An isoleucine just ahead of the target's two terminal glycines marked this site, offering a branched, greasy side chain on the C-terminal tail. The target was the molybdopterin synthase sulfur carrier subunit from a Chloroflexota bacterium, and the binder was a nanobody, numbered here sequentially along its chain.

Target sequence: MHDADSNEKVVVYLPAHMRGQAADRSEVFAEPGSLMDIIMSVVQQFPDLESDLLRGIQERDIAIAIDELITENDPTTQVKAGSEIRLLPAIAGG

Starting nanobody: QVQLVESGGGLVQAGGSLRLSCTASGYTGIFTTMAWYRQAPGKERELVAAITDDRIPMYADSVKGRFTISRDNTKNTVSLQMDSLKPEDTAVYYCNAEALTPSGYGSENFWGQGTQVTVSS

Predicted complex (target, then binder):
């Protein structure tokens, strides 16, 4: 547990149905940087997430919220230390 | 059988307010995520707001500061308070709820029938 690190890092909250692929963790810490780098850091920490997480983001089956704002999935978006990213199931195009 | 029923849609003048509500029946657990989507004619359905089971709200940029999502886990109800409405908010609004499958592999999404919100200038 690295609660002291949360002010220097970004916390990523995983979709509930994917937590089993991350050793039942709901949150994963990453270094601040681009959204793409942060997602890849999560995948590097929990490789079983790779297929479902990347496909979900690419196909817009996963929505990304940064600090309670649902964003476009722009991989170059810069995410600062102390921010929270939430990954949510979503259905685009209805 | 899980059923979601929306209410609160209608016609309102720009600058006005509406409160949407959606109640789930046939489910005894707590949904992981409840959300509101909207779809205007000729456009893709878009996520408007979502709220986690521990009540963390999230909003699309176009509605942040004007809309407020909330949920009542004991009644399986999600609400959307819509203030400062604009003509571009005109759409059918759909309630959505996500539940984990009993196996823990994947999730299931449930949808309401939709409720029309029309904002006139």
């Amino acid at each position: 547990m690295h609660d002291a690190d949360s002010n220097e890092k970004v916390v990523v909250y995983l979709p509930a149905h994917m937590r089993g692929q991350a050793a039942d963790r709901s949150e994963v810490f990453a270094e601040p940087g681009s959204l793409m780098d942060i997602i890849m850091s999560v995948v590097q920490q929990f490789p079983d997430l790779e297929s479902d997480l990347l496909r979900g983001i690419q196909e817009r089956d996963i929505a990304i919220a940064i600090d309670e704002l649902i964003t476009e999935n722009d991989p170059t978006t810069q995410v600062k230390a102390g921010s929270e990213i939430r990954l949510l199931p979503a259905i685009a195009g209805g | 059988q899980v059923q979601l029923v929306e209410s609160g849609g209608g016609l309102v003048q720009a600058g006005g307010s509406l409160r949407l509500s959606c109640t789930a029946s046939g489910y005894t657990g707590i949904f992981t995520t409840m959300a509101w989507y909207r779809q205007a004619p000729g456009k893709e359905r878009e996520l408007v707001a979502a709220i986690t089971d521990d009540r963390i709200p999230m909003y699309a940029d176009s509605v942040k500061g004007r809309f407020t999502i909330s949920r009542d886990n004991t009644k399986n109800t999600v609400s959307l308070q819509m203030d400062s409405l604009k003509p571009e908010d005109t759409a059918v609004y759909y309630c959505n709820a996500e539940a984990l499958t009993p196996s823990g592999y994947g999730s299931e999404n449930f949808w309401g029938q939709g409720t029309q919100v029309t904002v006139s200038s």

Every structure here was modelled, and each effect on binding came from calculation rather than experiment.

That isoleucine, target Ile91, lay against the nanobody's Asn109 and Trp111, while its backbone hydrogen-bonded to framework Tyr37. The tail led out of a strand carrying target Arg86, Leu88 and Pro89, beside a loop running from Asp67 to Ile70. In the binder's CDR2, Met58 nestled between strand and loop, and Tyr59 paired backbone to backbone with target Glu68 and Ile70. CDR3 reached a target helix at Ala16 and His17. Each candidate was made from the running best, initially this starting design, and compared with it.

The Thr33Leu/Ile56Trp variant showed improved predicted binding to the target. In CDR1, Thr33 had only grazed target Leu88, whereas the longer, nonpolar leucine rested on Leu88 and Pro89. In CDR2, Ile56 had met Arg86 alone; tryptophan also covered Asp67 and Glu68 and hydrogen-bonded to the Asp67 backbone. Binder Lys64 gained contact with Glu68, while Leu100 left His17. This candidate could not apportion the credit, and both mutations were carried forward.

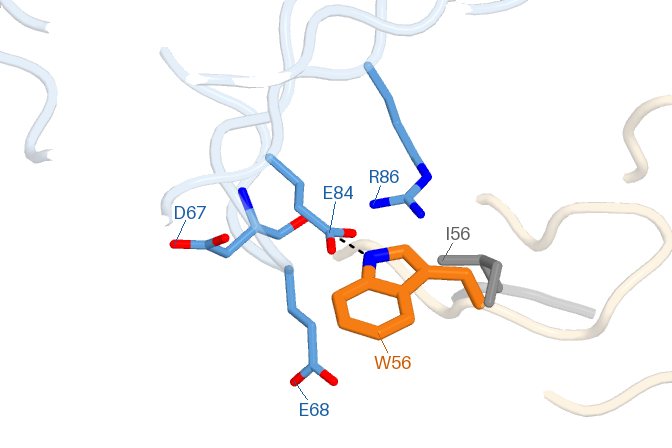
Ile56Trp beside target Asp67, Glu68, Glu84 and Arg86, with the old side chain in gray, the new one in orange and the target's residues in blue. Dashes in these pictures mark polar contacts in a single prediction; the description keeps to bonds found in a majority of the models.

With Trp56Ile, the binder appeared to bind the target less tightly in the model. Isoleucine kept Arg86 but gave up Asp67, Glu68 and the hydrogen bond, and the earlier shifts at binder Lys64 and Leu100 reversed. Since Leu33 remained, this isolated a contribution from tryptophan, whose broad ring and NH donor probably suited this polar edge.

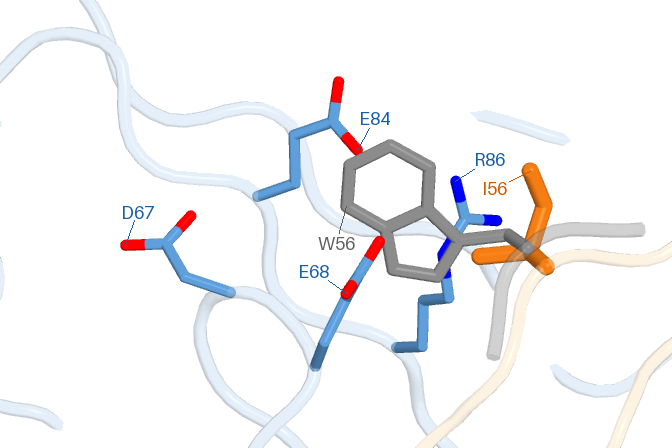
Trp56Ile with target Asp67, Glu68, Glu84 and Arg86.

The Met58Trp/Gly106Gln variant's affinity was estimated to be far lower than that of the running best. No reliable complex emerged, so the new contacts were unknown. Met58 had fitted among target Ala65, Glu68, Ile70, Arg86 and Leu88, while Gly106 in CDR3 had merely brushed His17. A rigid ring crowding the flexible methionine's niche seemed the likelier cause, though neither mutation was tested alone.

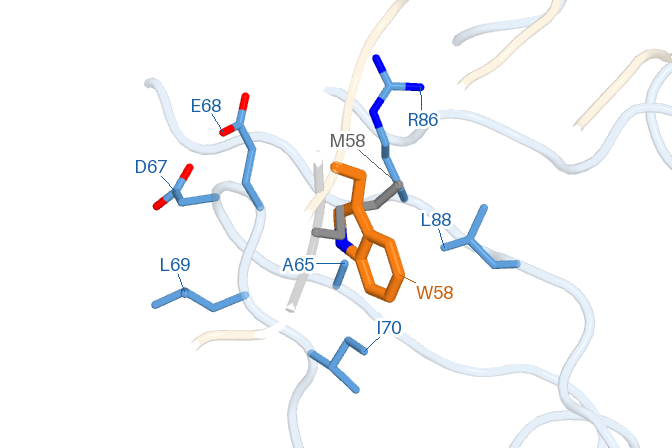
The site of Met58Trp, among target Ala65, Glu68, Ile70, Arg86 and Leu88.

The Leu33Trp variant showed reduced binding in the prediction. Tryptophan met target Leu88 and Pro89 just as leucine had, so the contacts did not explain the loss. Perhaps the larger ring fitted this hydrophobic patch less comfortably.

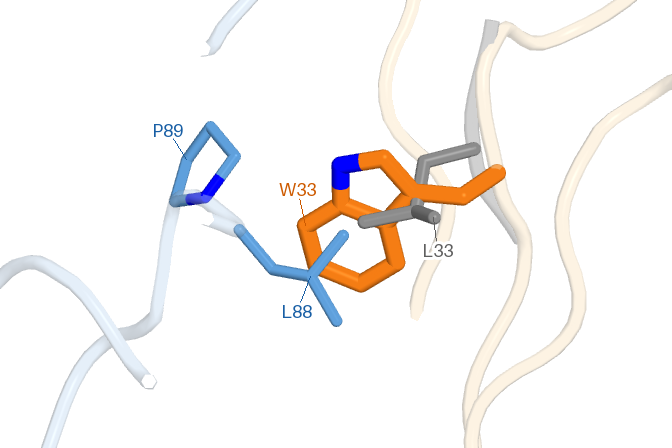
Leu33Trp next to target Leu88 and Pro89.

With Gly104Glu/Tyr105Gln, the binder was predicted to hold the target about as tightly as before. In CDR3, Gly104 had made no lasting contact and Tyr105 had leaned on target Gly20; both replacements only skimmed His17. This stretch seemed to contribute little, and the running best stayed.

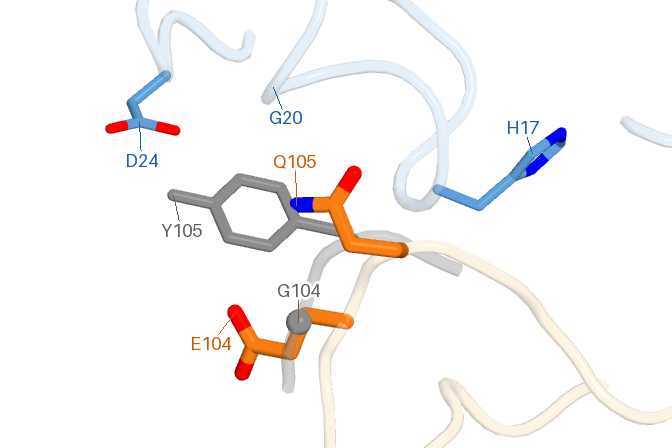
Gly104Glu/Tyr105Gln near target His17, Gly20 and Asp24.

The Gly106Ile variant's affinity was estimated to be close to that of the running best. Isoleucine brushed target His17 as lightly as glycine had, and binder Leu100 regained that histidine without evident benefit. The mutation was not kept, but its tolerance of bulk added to the suspicion against Met58Trp.

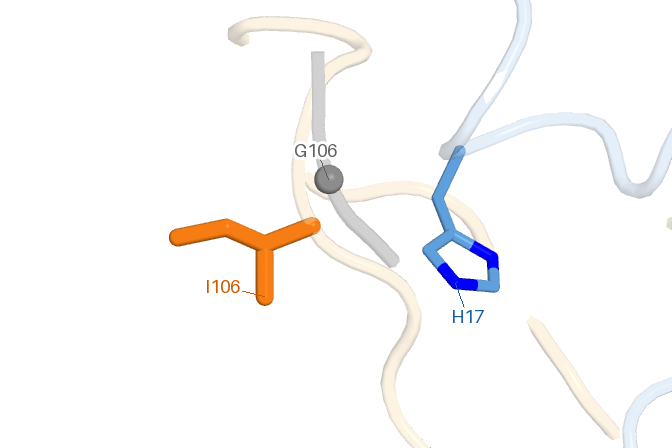
Gly106Ile near target His17.

The Asn109Phe variant showed improved computed binding. In the running best, this CDR3 asparagine had no persistent hold on the target, whereas phenylalanine lay against Pro89 and Ile91. An aromatic face presumably covered these nonpolar side chains better than a small amide could. The gain belonged to this single mutation, which joined the running best.

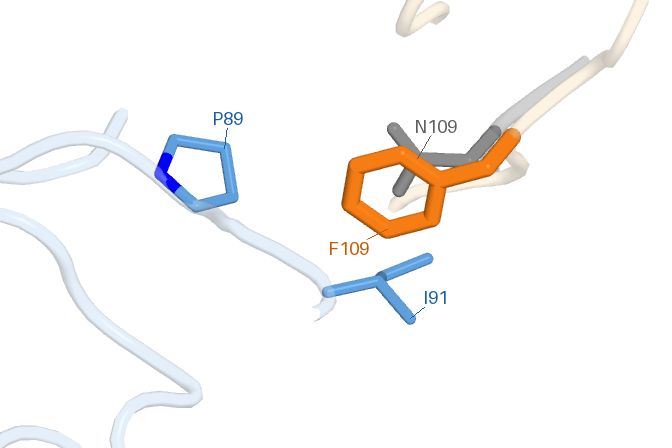
Asn109Phe with target Pro89 and Ile91.

With Trp56Ile, now alongside Phe109, the binder was again predicted to bind less tightly. Position 56 retreated to target Arg86 and lost its hydrogen bond to Asp67, and binder Pro57 replaced Lys64 against Glu68. The stronger predicted grip on the tail had not made tryptophan dispensable.

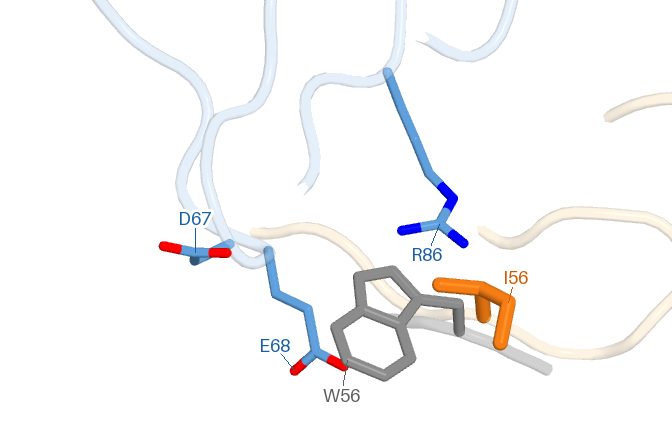
Trp56Ile beside target Asp67, Glu68 and Arg86.

The Tyr59His/Tyr105Thr variant's estimated affinity was near that of the running best, which stayed. Histidine preserved the hydrogen bonds to target Glu68 and Ile70, as main-chain pairing would allow. Tyr105 had been grazing His17 and Asp24, and threonine grazed only His17. Binder Lys64 left Glu68 at no apparent cost.

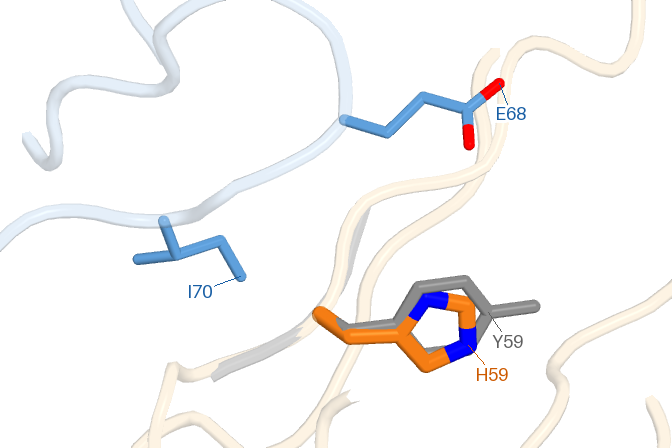
Tyr59His with target Glu68 and Ile70.

The Leu33Pro variant showed weaker predicted binding. Proline lost leucine's hold on target Leu88 and Pro89, and neighbouring binder Thr32 came away from Ala16. Proline probably lacked the reach and may have distorted the backbone. Together with the tryptophan result, this suggested that a medium-sized aliphatic side chain fitted here.

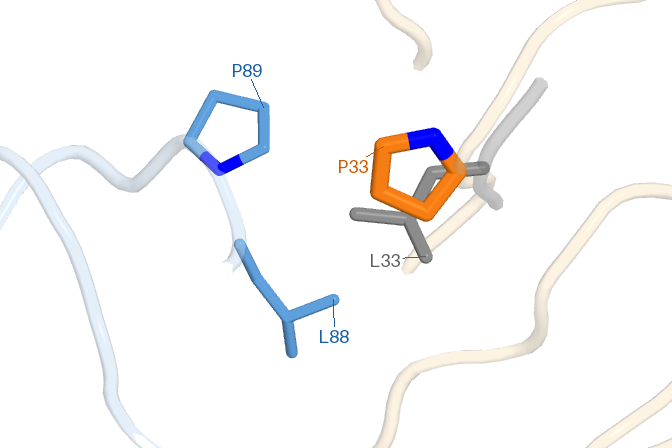
Leu33Pro beside target Leu88 and Pro89.

With Pro57Leu/Tyr59Phe, the modelled binder appeared to bind far less tightly. Locally little changed: position 57 still skimmed target Glu68, and position 59 kept its backbone pairing. Elsewhere, however, binder Leu33 left Leu88, and Tyr37 and Trp56 lost their hydrogen bonds to Ile91 and Asp67. Because histidine had been tolerated at 59, one inference was that Pro57 held CDR2 in shape, although phenylalanine could not be cleared.

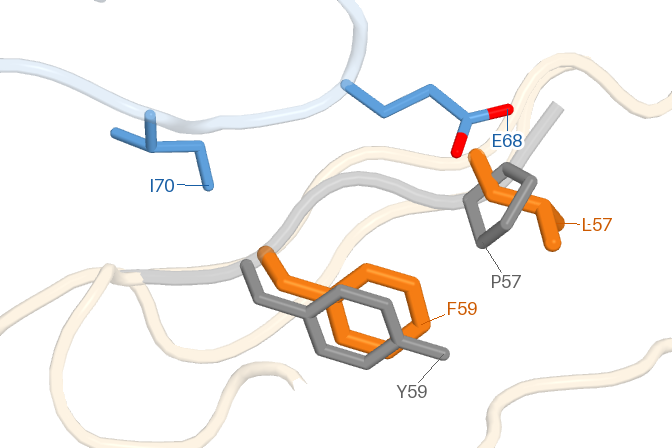
Pro57Leu/Tyr59Phe near target Glu68 and Ile70.

The Ala50Val variant's affinity was estimated to be about level with that of the running best. This CDR2 position traded a faint touch on target Leu88 for one on Ile70, and binder Glu98 lost contact with Pro89. The extra methyl groups apparently found little to cover, and alanine stayed.

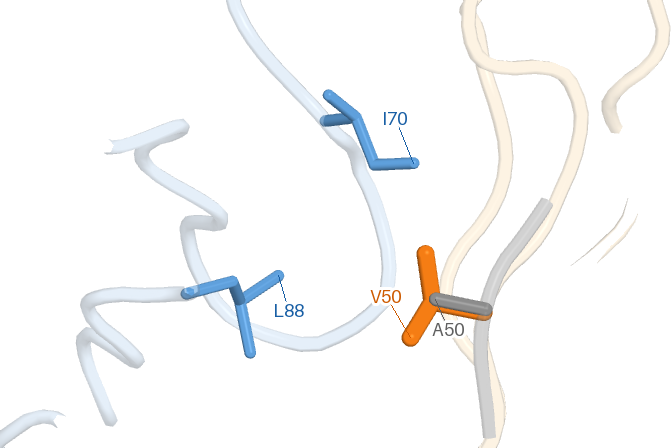
Ala50Val with target Ile70 and Leu88.

The Tyr105Trp/Ser107Thr variant showed essentially unchanged predicted binding. Both CDR3 positions had been marginal; now tryptophan rested on target Gly20, and threonine hydrogen-bonded to His17 and met Pro89. Binder Phe109 also reached Ala90, but Thr32 lost Ala16 and Leu33 lost Pro89. Gains and losses may have cancelled, and neither mutation was kept.

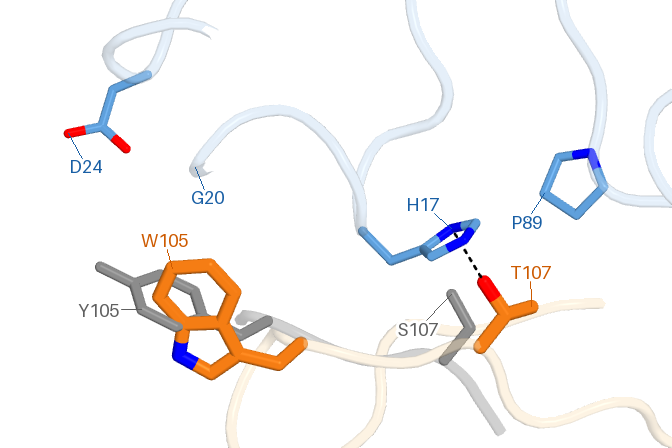
Tyr105Trp/Ser107Thr near target His17, Gly20, Asp24 and Pro89.

With Leu33Glu/Phe109Leu, the binder was expected to bind less tightly. Glutamate made only glancing contact with target Leu88 and Pro89, while leucine at 109 retained Pro89 and Ile91. A charge facing a hydrophobic patch was a plausible cause, but the smaller surface at 109 could also have contributed.

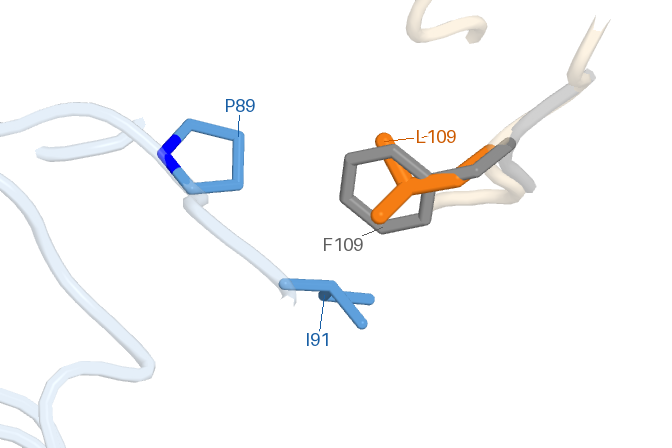
Phe109Leu against target Pro89 and Ile91.

The Thr28Asp/Glu98Asn variant's affinity was estimated to be higher than that of the running best. Position 28 in CDR1 had no stable target contact before or after, and position 98 in CDR3 stayed on target Pro89. Binder Tyr37 added contact with Ile91, and Phe109 with Ala90. Removing a charge beside the nonpolar tail may have let it settle closer, but the mutations were not separated. Both were carried forward.

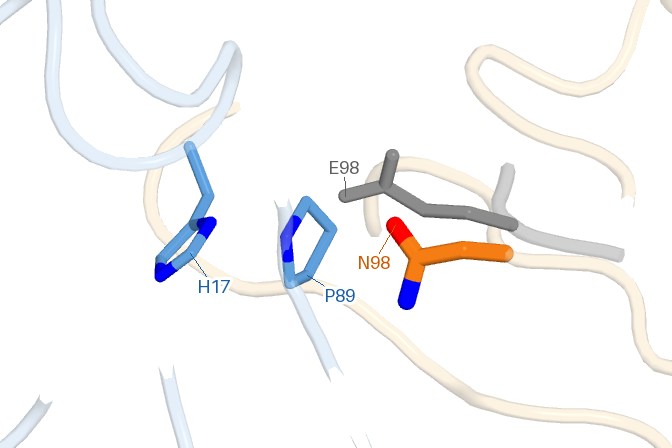
Glu98Asn with target His17 and Pro89.

The Trp56Ile/Phe109Ser variant showed reduced computed binding. Isoleucine again held only target Arg86, and serine exchanged phenylalanine's coverage of Pro89, Ala90 and Ile91 for a slight touch on Ile91. The loss agreed with earlier evidence for both aromatic rings, without revealing each one's share.

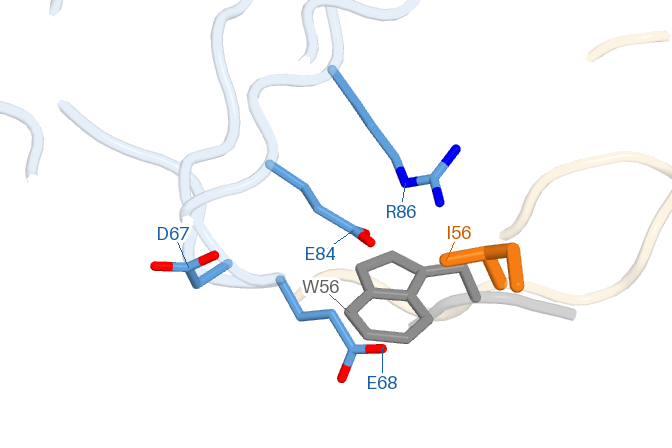
Trp56Ile near target Asp67, Glu68, Glu84 and Arg86.

With Pro57Thr/Gly106Glu, the binder appeared in the model to bind less tightly. Old and new residues alike just brushed target Glu68 and His17, respectively, while binder Tyr37 lost its side-on contact with Ile91. The local contacts offered no explanation. A structural role for Pro57 fitted both of its replacements, though each had come with a second mutation.

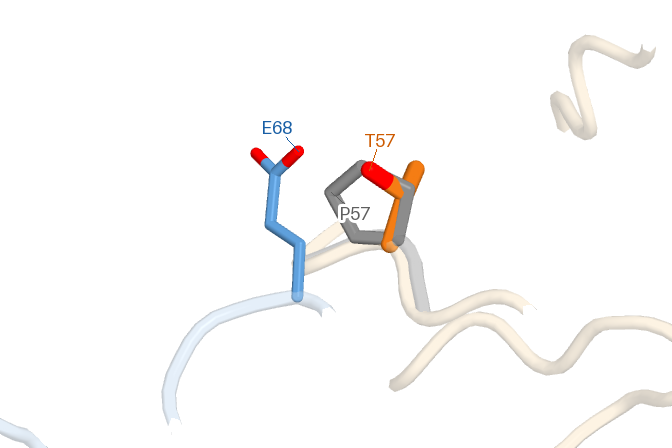
Pro57Thr beside target Glu68.

The best design overall carried Thr28Asp/Thr33Leu/Ile56Trp/Glu98Asn/Asn109Phe. It was predicted to bind far better than the starting nanobody, with a confidently modelled interface.

Final nanobody: QVQLVESGGGLVQAGGSLRLSCTASGYDGIFTLMAWYRQAPGKERELVAAITDDRWPMYADSVKGRFTISRDNTKNTVSLQMDSLKPEDTAVYYCNANALTPSGYGSEFFWGQGTQVTVSS

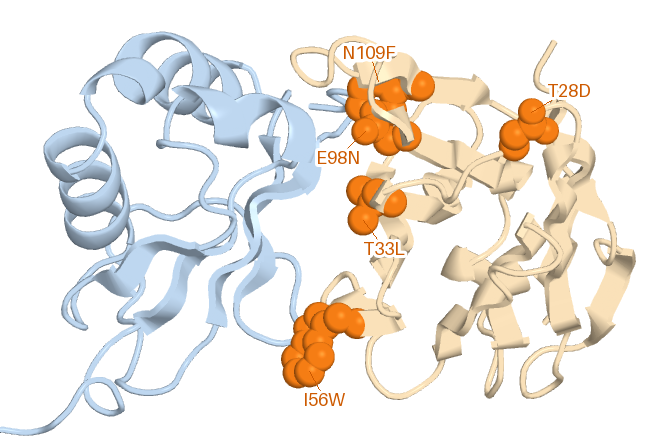
The final complex, with the target in pale blue, the binder in pale orange and the side chains that differ from the start as orange spheres.

The predictions favored a binder that held both the target's nonpolar tail and its Asp67 to Ile70 loop. The clearest evidence supported aromatic rings at two binder positions: phenylalanine at 109, covering target Pro89 to Ile91, and tryptophan at 56, spanning Asp67, Glu68 and Arg86 with a hydrogen bond to the backbone. Leucine suited position 33, opposite Leu88 and Pro89. Between loop and strand, the favored design kept the flexible Met58, flanked by Pro57 and the backbone pairing at 59, while Tyr37 and Trp111 held target Ile91. Neutral Asn98 was favored only in company with Asp28.

The predictions argued against tryptophan or proline at 33 and isoleucine at 56. Less certainly, since these came in pairs, they argued against charge at 33, bulk at 58, smaller side chains at 109 and replacing Pro57. Reworking binder positions 104 to 107, facing the target's helix, brought no predicted gain.